Side-chain replacements in a minibinder against a Nostoc TPR protein

The target was a TPR end-of-group domain-containing protein from Nostoc.

Target sequence: LYAASEYEEAIASYDQALKFKPDYHEAWNNRGNALRKLGRFEEAIASYDQALEIKPDYPSAFYNKACYYALQGNIEKALENLQQAINLNLNKYREMAKTDLDFDGIRENKRFQALIQ

Starting binder sequence: MSLEERAFKLFKELLKIASENNSEEARKKILEKLKKRKDVEVEEEEKPLSPKERFGRVNVVYFGKEGIKVLLDDDKKGVLKIIRVKLKEEKQ

In silico complex, binder last:
């Protein structure tokens, strides 16, 4: 699994960076992304939450949580987090969600449709 | 500016682009930014994504062993696109 080694290397790099700068919310968020790609979901959510603890108005972390919950079939939490990302940066996350395959499982949901128009 | 300072500044710029765009748009913007620079070496690579690695379309930017690595998940085809960026030392 050649691509897995790239994400493992990324996590190691983020862990080093966070040892020296633990309040680097972007690193926490990206650590979560790498963990999610490896299927380490509980660790991924914890990383996104750490990013939000540091920067509560960080739309990227909300969007990433929404993607995770959508993939897990947790529609309510997916929509709650997507709404937060859209509230913080309307045009960007609305456009991303329109084509993001992570949301395919909830695309027919009326609230999801309203969020993306 | 030192090599380390230039690397961290570039890293932050690439991380911002990757975090704010889907993989296709991020790739376009990153390559356009890098094309304008004379102080970088850029390589592109693709690797297959296994079924275990297809949990969403996310971009990752980190410091790899030999420079900055940008991981762009082109989930439609099960392919990870990789951009490697090495900063050149400036001669004074």
């Amino acid at each position: 699994l050649y691509a897995a080694s790239e994400y493992e290397e990324a996590i190691a790099s983020y862990d080093q960076a966070l040892k020296f700068k633990p309040d680097y919310h972007e690193a926490w968020n990206n650590r979560g992304n790498a963990l999610r790609k490896l299927g380490r979901f509980e660790e991924a959510i914890a990383s996104y939450d750490q990013a939000l603890e540091i920067k509560p108005d960080y739309p990227s972390a909300f969007y990433n949580k929404a993607c995770y919950y959508a993939l897990q079939g947790n529609i309510e939490k997916a929509l709650e987090n997507l709404q937060q990302a859209i509230n913080l940066n309307l045009n960007k996350y609305r456009e991303m969600a329109k084509t993001d395959l992570d949301f395919d499982g909830i695309r027919e949901n009326k609230r999801f449709q309203a969020l993306i128009q | 500016m030192s090599l380390e300072e230039r690397a961290f500044k570039l890293f932050k710029e690439l991380l911002k682009i990757a975090s704010e765009n889907n993989s296709e748009e991020a790739r376009k913007k990153i390559l356009e930014k890098l094309k304008k620079r004379k102080d970088v070496e850029v390589e592109e690579e693709e690797k297959p994504l296994s079924p275990k690695e297809r949990f969403g379309r996310v971009n990752v930017v980190y410091f790899g062993k030999e420079g900055i690595k940008v991981l762009l998940d082109d989930d439609k085809k099960g392919v990870l696109k990789i951009i490697r960026v090495k900063l050149k030392e400036e001669k004074q």

All structures and effects on binding described here were computed, and none was measured.

The first variant was Asp73→Met, in the binder's third strand, where the aspartate formed a salt bridge with target Lys37. Predicted binding was weaker. Methionine only grazed Lys37, and losing the charge pair probably cost more than new backbone hydrogen bonds elsewhere returned.

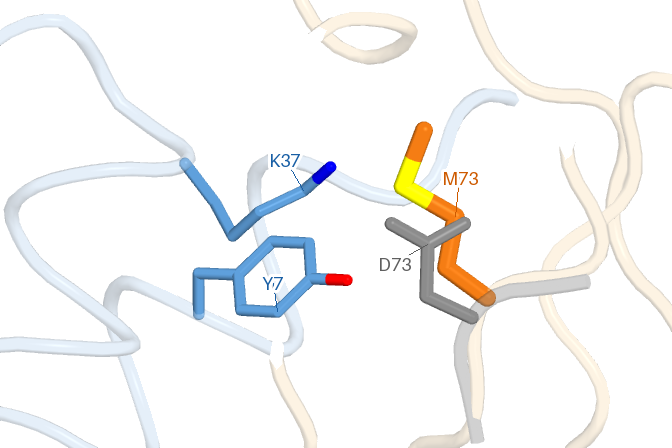
Asp73→Met near target Tyr7 and Lys37, with the old side chain in gray, the new one in orange and target residues in blue. Only one of the repeated predictions is pictured each time, with dashes for its possible hydrogen bonds; the text goes by what most predictions agree on, which may be fewer bonds.

Asp73→Glu lengthened the same partner of target Lys37 by one carbon. Predicted binding was essentially unchanged, so the starting design stayed. Glutamate kept the salt bridge and added a hydrogen bond to target Tyr7. Retaining the charge may explain why it was tolerated here when methionine was not.

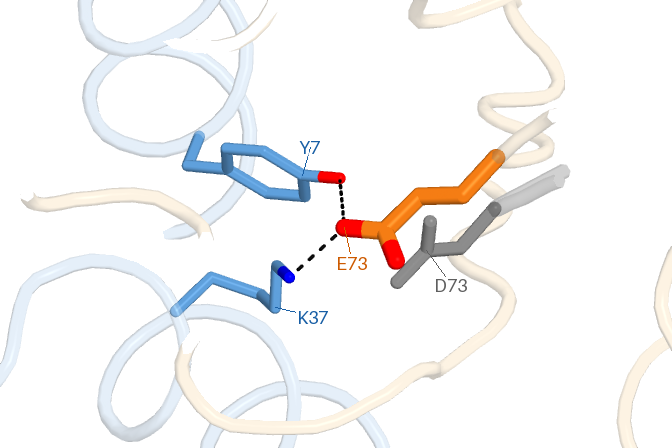
Asp73→Glu beside target Tyr7 and Lys37.

Lys47→Ile, in the first strand, replaced a lysine that lay against target Tyr2 and formed a salt bridge with target Glu6. The calculation favored it, and it became the best design so far. Isoleucine gave up the salt bridge and rested on target Tyr2 and Ala3, a nonpolar patch that plausibly suits a branched hydrocarbon. The binder also shifted, bringing its Leu15 against target Tyr14, Tyr24 and Ala27, so part of the benefit may have arisen far from the replacement.

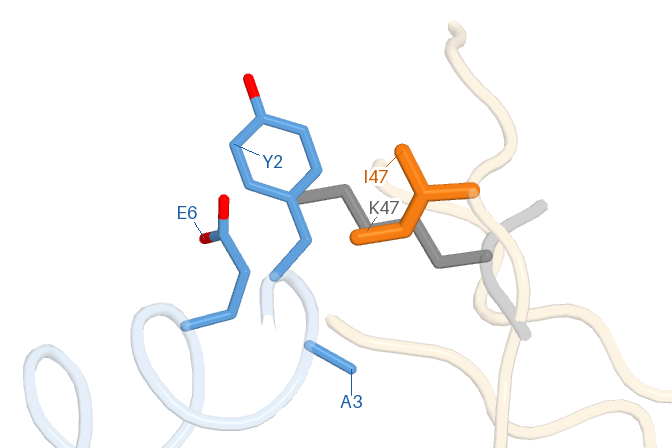
Lys47→Ile with target Tyr2, Ala3 and Glu6.

Asp75→Glu altered a binder loop residue that only brushed target Lys37. Predicted binding was reduced. Glutamate made just marginal contact with target Lys37 and Leu101, while the binder moved and its Leu15 lost target Tyr14 and Ala27. The longer side chain seems to have gained nothing locally to offset that loss.

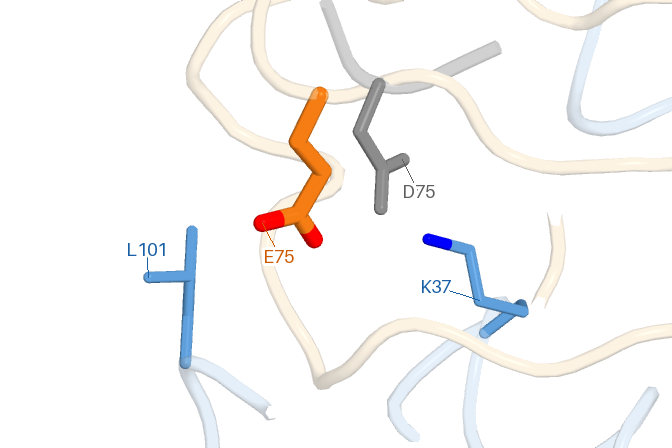
Asp75→Glu near target Lys37 and Leu101.

Lys12→Glu reversed the charge of a first-helix residue that rested against target Tyr24. Predicted binding was stronger, and Glu12 was carried forward with Ile47. The glutamate kept the tyrosine contact and formed a salt bridge with target Lys21. Both side chains have methylene groups that can lie against a ring, but only the acid complements a nearby lysine, which likely explains the gain.

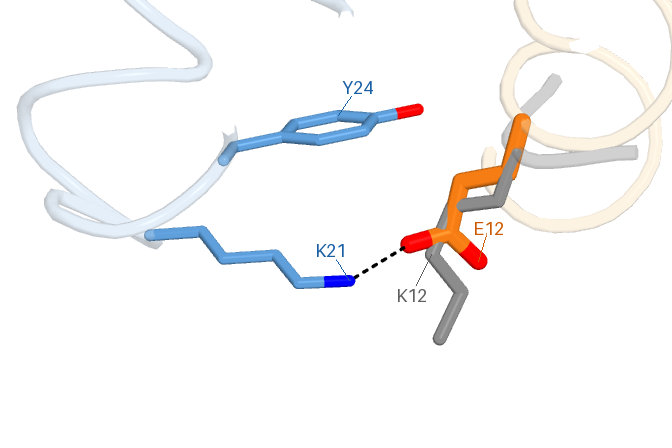
Lys12→Glu with target Lys21 and Tyr24.

Asp73→Glu was then made in this new background, where the aspartate still paired with target Lys37. It was predicted to impair binding severely. As before, glutamate held the salt bridge and hydrogen-bonded to target Tyr7, so the local contacts did not explain the result. Elsewhere, binder Phe11 and Leu15 both lost target Tyr14, suggesting that accommodating the longer acid disturbed the helix's packing.

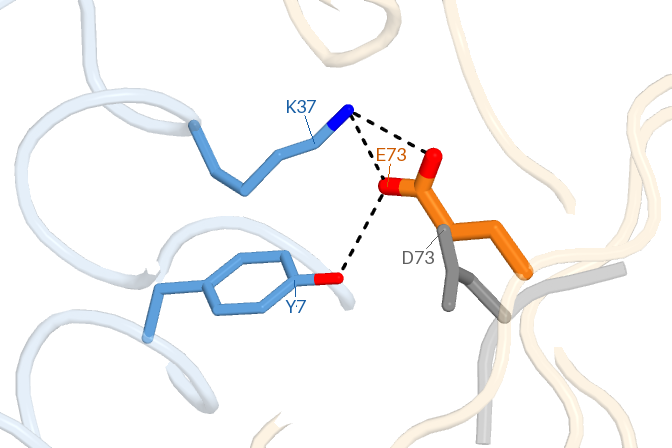
Asp73→Glu with target Tyr7 and Lys37.

Val79→Thr changed a fourth-strand residue that had no consistent contact with the target. Predicted binding was much weaker. Threonine made no lasting contact either, but the binder repositioned, and its Phe11 and Leu15 came away from target Tyr14. Exchanging a methyl for a hydroxyl may have unsettled the binder's own packing, though the interface contacts could not establish that.

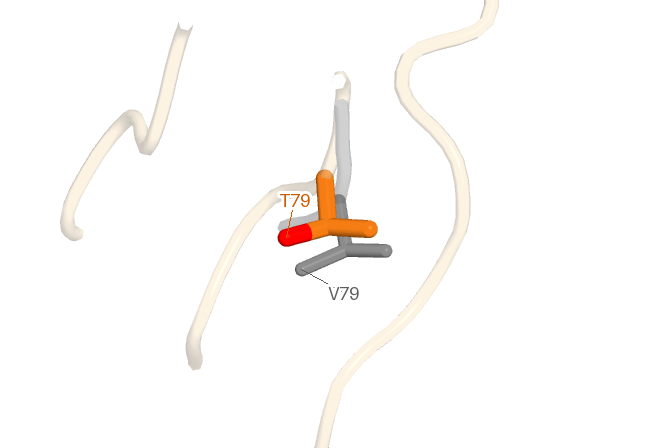
Val79→Thr, with no target residue close enough to draw.

Ala18→His put a ring on the first helix, where alanine lightly touched target Asn30. The calculation strongly disfavored it. Histidine made no better contact with Asn30, and neighboring binder Ser19 lost its contacts with target Glu26 and Ser60. There may have been too little room for a bulky residue without reseating the helix.

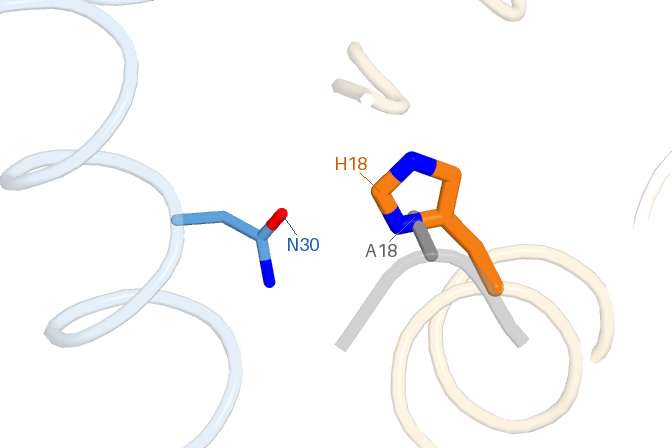
Ala18→His near target Asn30.

In the second strand, Val61→Tyr replaced a valine seated on target Glu9 and Ala10. Predicted binding was greatly reduced. Tyrosine reached target Ala10, Ser13 and Tyr14, but the binder shifted and its Phe11 and Leu15 lost Tyr14. The large ring probably competed with the helix for the same surface, so its wider reach came at a price.

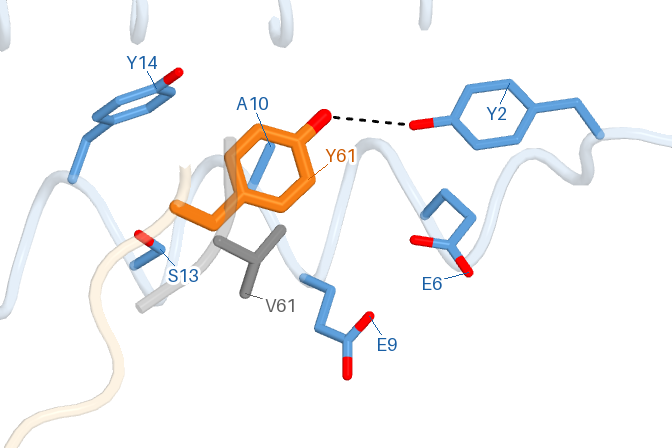
Val61→Tyr among target Glu9, Ala10, Ser13 and Tyr14.

Phe55→Lys changed a loop residue that skimmed target Arg36, Lys37, Leu71 and Asp102. This variant had weaker predicted binding. Lysine made only glancing contact with target Lys37 and Asp102 and formed no salt bridge. A positive charge near two basic target residues was presumably a poor substitute for even a loosely placed aromatic ring.

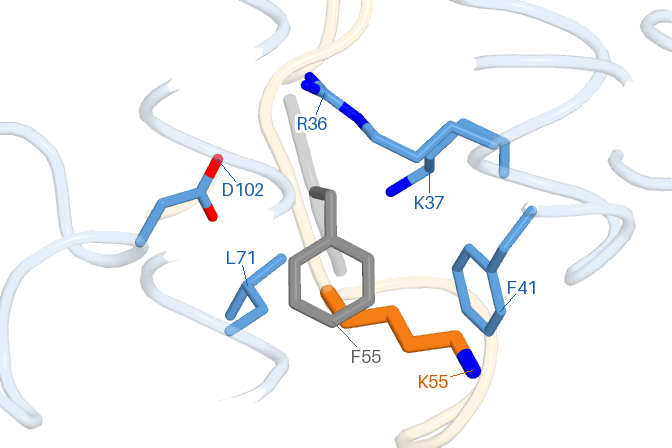
Phe55→Lys near target Arg36, Lys37, Phe41, Leu71 and Asp102.

Leu71→Phe, in the binder's third strand, enlarged a side chain lying against target Glu6 and Tyr7. It was disfavored by the calculation. Phenylalanine touched the same two residues, but the binder moved, separating its Ile47 from target Ala3 and its Leu15 from target Tyr14. Leucine apparently filled this space adequately already.

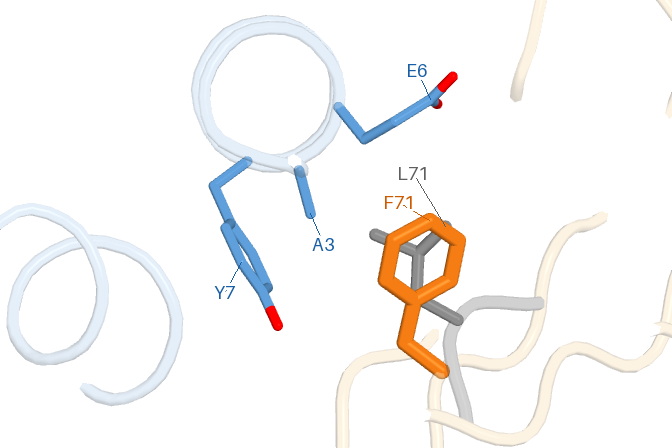
Leu71→Phe with target Ala3, Glu6 and Tyr7.

Ile47→Val removed one carbon from the binder residue now resting on target Ala3. Predicted binding was reduced. Valine touched target Tyr2 instead, with little change elsewhere. Taken with the earlier lysine, this suggests that the site prefers a nonpolar side chain with isoleucine's reach.

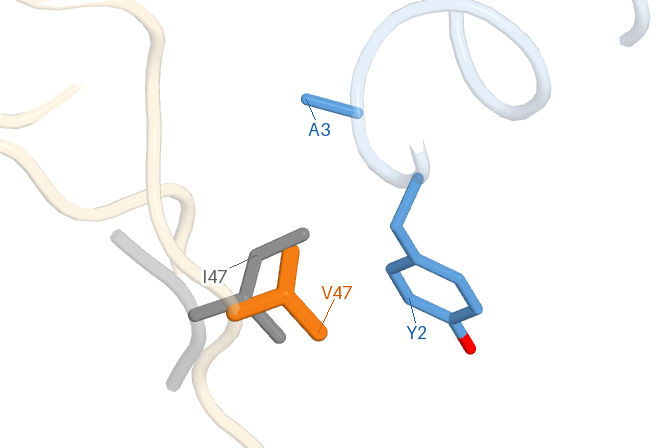
Ile47→Val beside target Tyr2 and Ala3.

Leu80→Tyr replaced a fourth-strand leucine in contact with target Glu6. Predicted binding was far weaker. Tyrosine settled on target Ala3, while the binder shifted and its Ile47 lost that same alanine. As at position 61, a larger aromatic residue appears to have displaced another part of the binder from a useful contact.

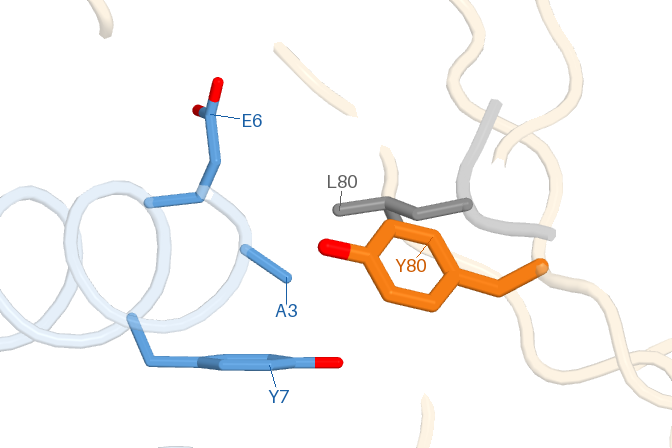
Leu80→Tyr with target Ala3, Glu6 and Tyr7.

Arg57→Ser shortened a loop residue that touched target Asn33, hydrogen-bonded to target Asn64 and formed salt bridges with target Asp100 and Asp102, while lying close to the target's positively charged Arg36. Predicted binding was about the same, and arginine was retained. Serine simply lay against target Lys37. The arginine's attractions may have been offset by repulsion from Arg36 and the cost of taking charged groups out of water.

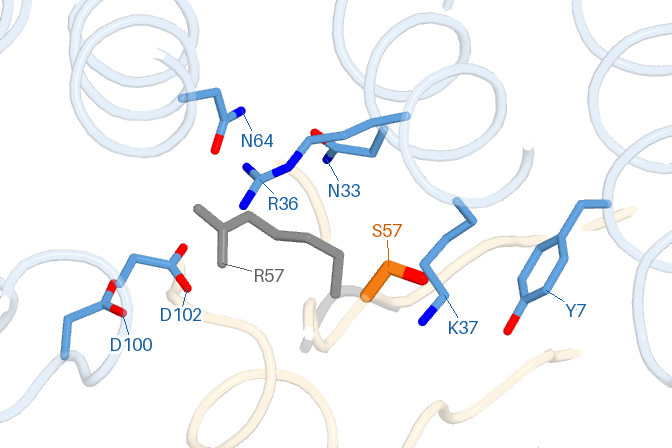
Arg57→Ser among target Asn33, Arg36, Lys37, Asn64, Asp100 and Asp102.

Ser19→Gly removed a side chain at the end of the first helix. The serine touched target Glu26 and hydrogen-bonded to target Asn29 and Tyr58, while its backbone bonded to target Ser60. Predicted binding improved, and Gly19 joined Glu12 and Ile47 in the best design so far. Glycine kept only the backbone bond, but binder Asn21 gained packing and hydrogen bonds with Ser60. Glycine's small size and backbone freedom may have let the following loop settle closer, outweighing the lost bonds.

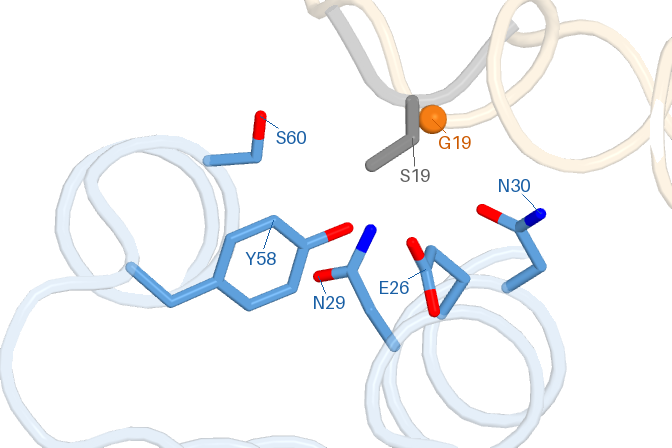
Ser19→Gly with target Glu26, Asn29, Asn30, Tyr58 and Ser60.

Lys52→Pro changed a binder loop position with no persistent target contact. The calculation showed no clear preference, and lysine stayed. Proline also remained off the target. Binder Asp75 gained a salt bridge to target Lys37 as binder Glu53 lost a backbone hydrogen bond to it, possibly an even trade.

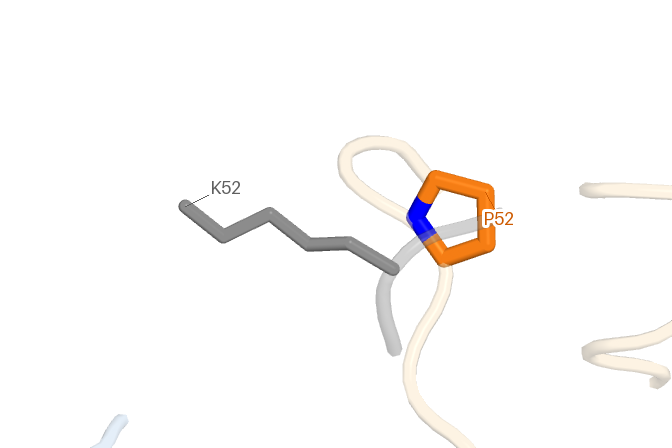
Lys52→Pro, with no target residue near enough to show.

Asp73→Glu was also tried with Gly19 in place, where the aspartate both paired with target Lys37 and hydrogen-bonded to target Tyr7. The replacement was predicted to impair binding. Glutamate made the same two interactions, while binder Asn21 lost target Tyr93 and binder Leu80 lost target Glu6. With the shorter acid already reaching both partners, extra length probably only disturbed the fit. The same replacement had thus been neutral in the starting design and unfavorable in both later backgrounds.

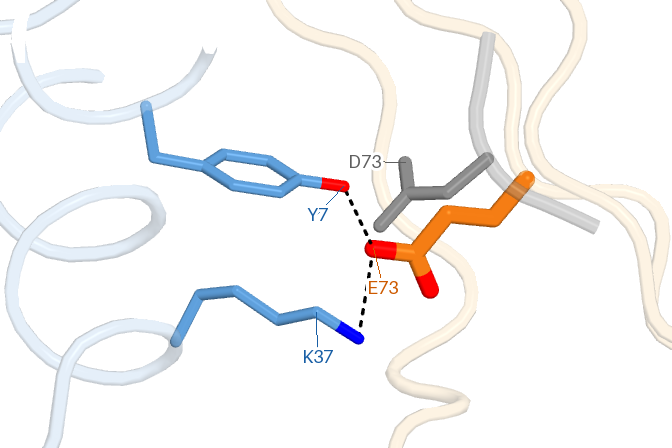
Asp73→Glu next to target Tyr7 and Lys37.

The best design overall carried Lys12→Glu/Ser19→Gly/Lys47→Ile. Its predicted binding was much stronger than that of the starting design, and its interface was modelled with confidence.

Final binder sequence: MSLEERAFKLFEELLKIAGENNSEEARKKILEKLKKRKDVEVEEEEIPLSPKERFGRVNVVYFGKEGIKVLLDDDKKGVLKIIRVKLKEEKQ

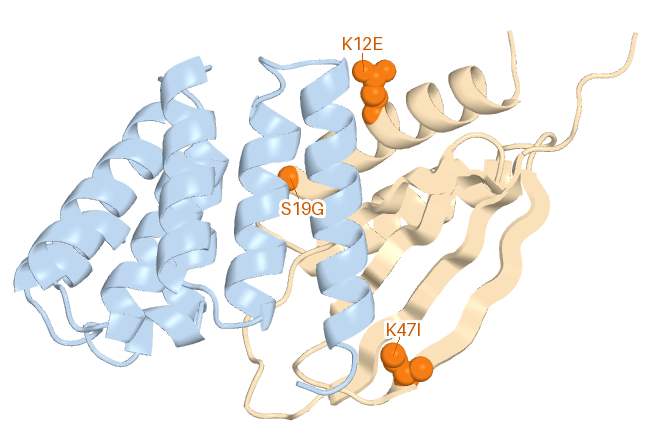
The final complex, with the target in pale blue, the binder in pale orange and side chains that differ from the start as orange spheres.

Against this target, the predictions favored a binder whose first helix laid nonpolar Phe11 and Leu15 against target Tyr14, with an acid at position 12 facing target Lys21. Many disfavored variants lost the Tyr14 packing, although Phe11 and Leu15 were never themselves replaced. At the end of that helix the calculation preferred small residues, alanine at 18 and glycine at 19, with binder Asn21 hydrogen-bonding to target Ser60, Asn64 and Tyr93.

On the binder's sheet, the predictions favored aliphatic side chains of matching size: Ile47 by target Ala3, Val61 on target Glu9 and Ala10, and Leu71 and Leu80 on target Glu6 and Tyr7. Backbone hydrogen bonds joined the second strand to target Ser13 and Tyr14, and binder Lys69 paired with target Glu6 and Glu9. Target Lys37 and Tyr7 were best served by a short acid, aspartate, at binder position 73, whereas positions 52 and 57 tolerated the replacements tried. The calculation argued against aromatic rings at binder positions 18, 61, 71 and 80, a shorter side chain at 47, lysine at 55, a longer acid at 75 and threonine at 79, even though that last position made no steady contact with the target.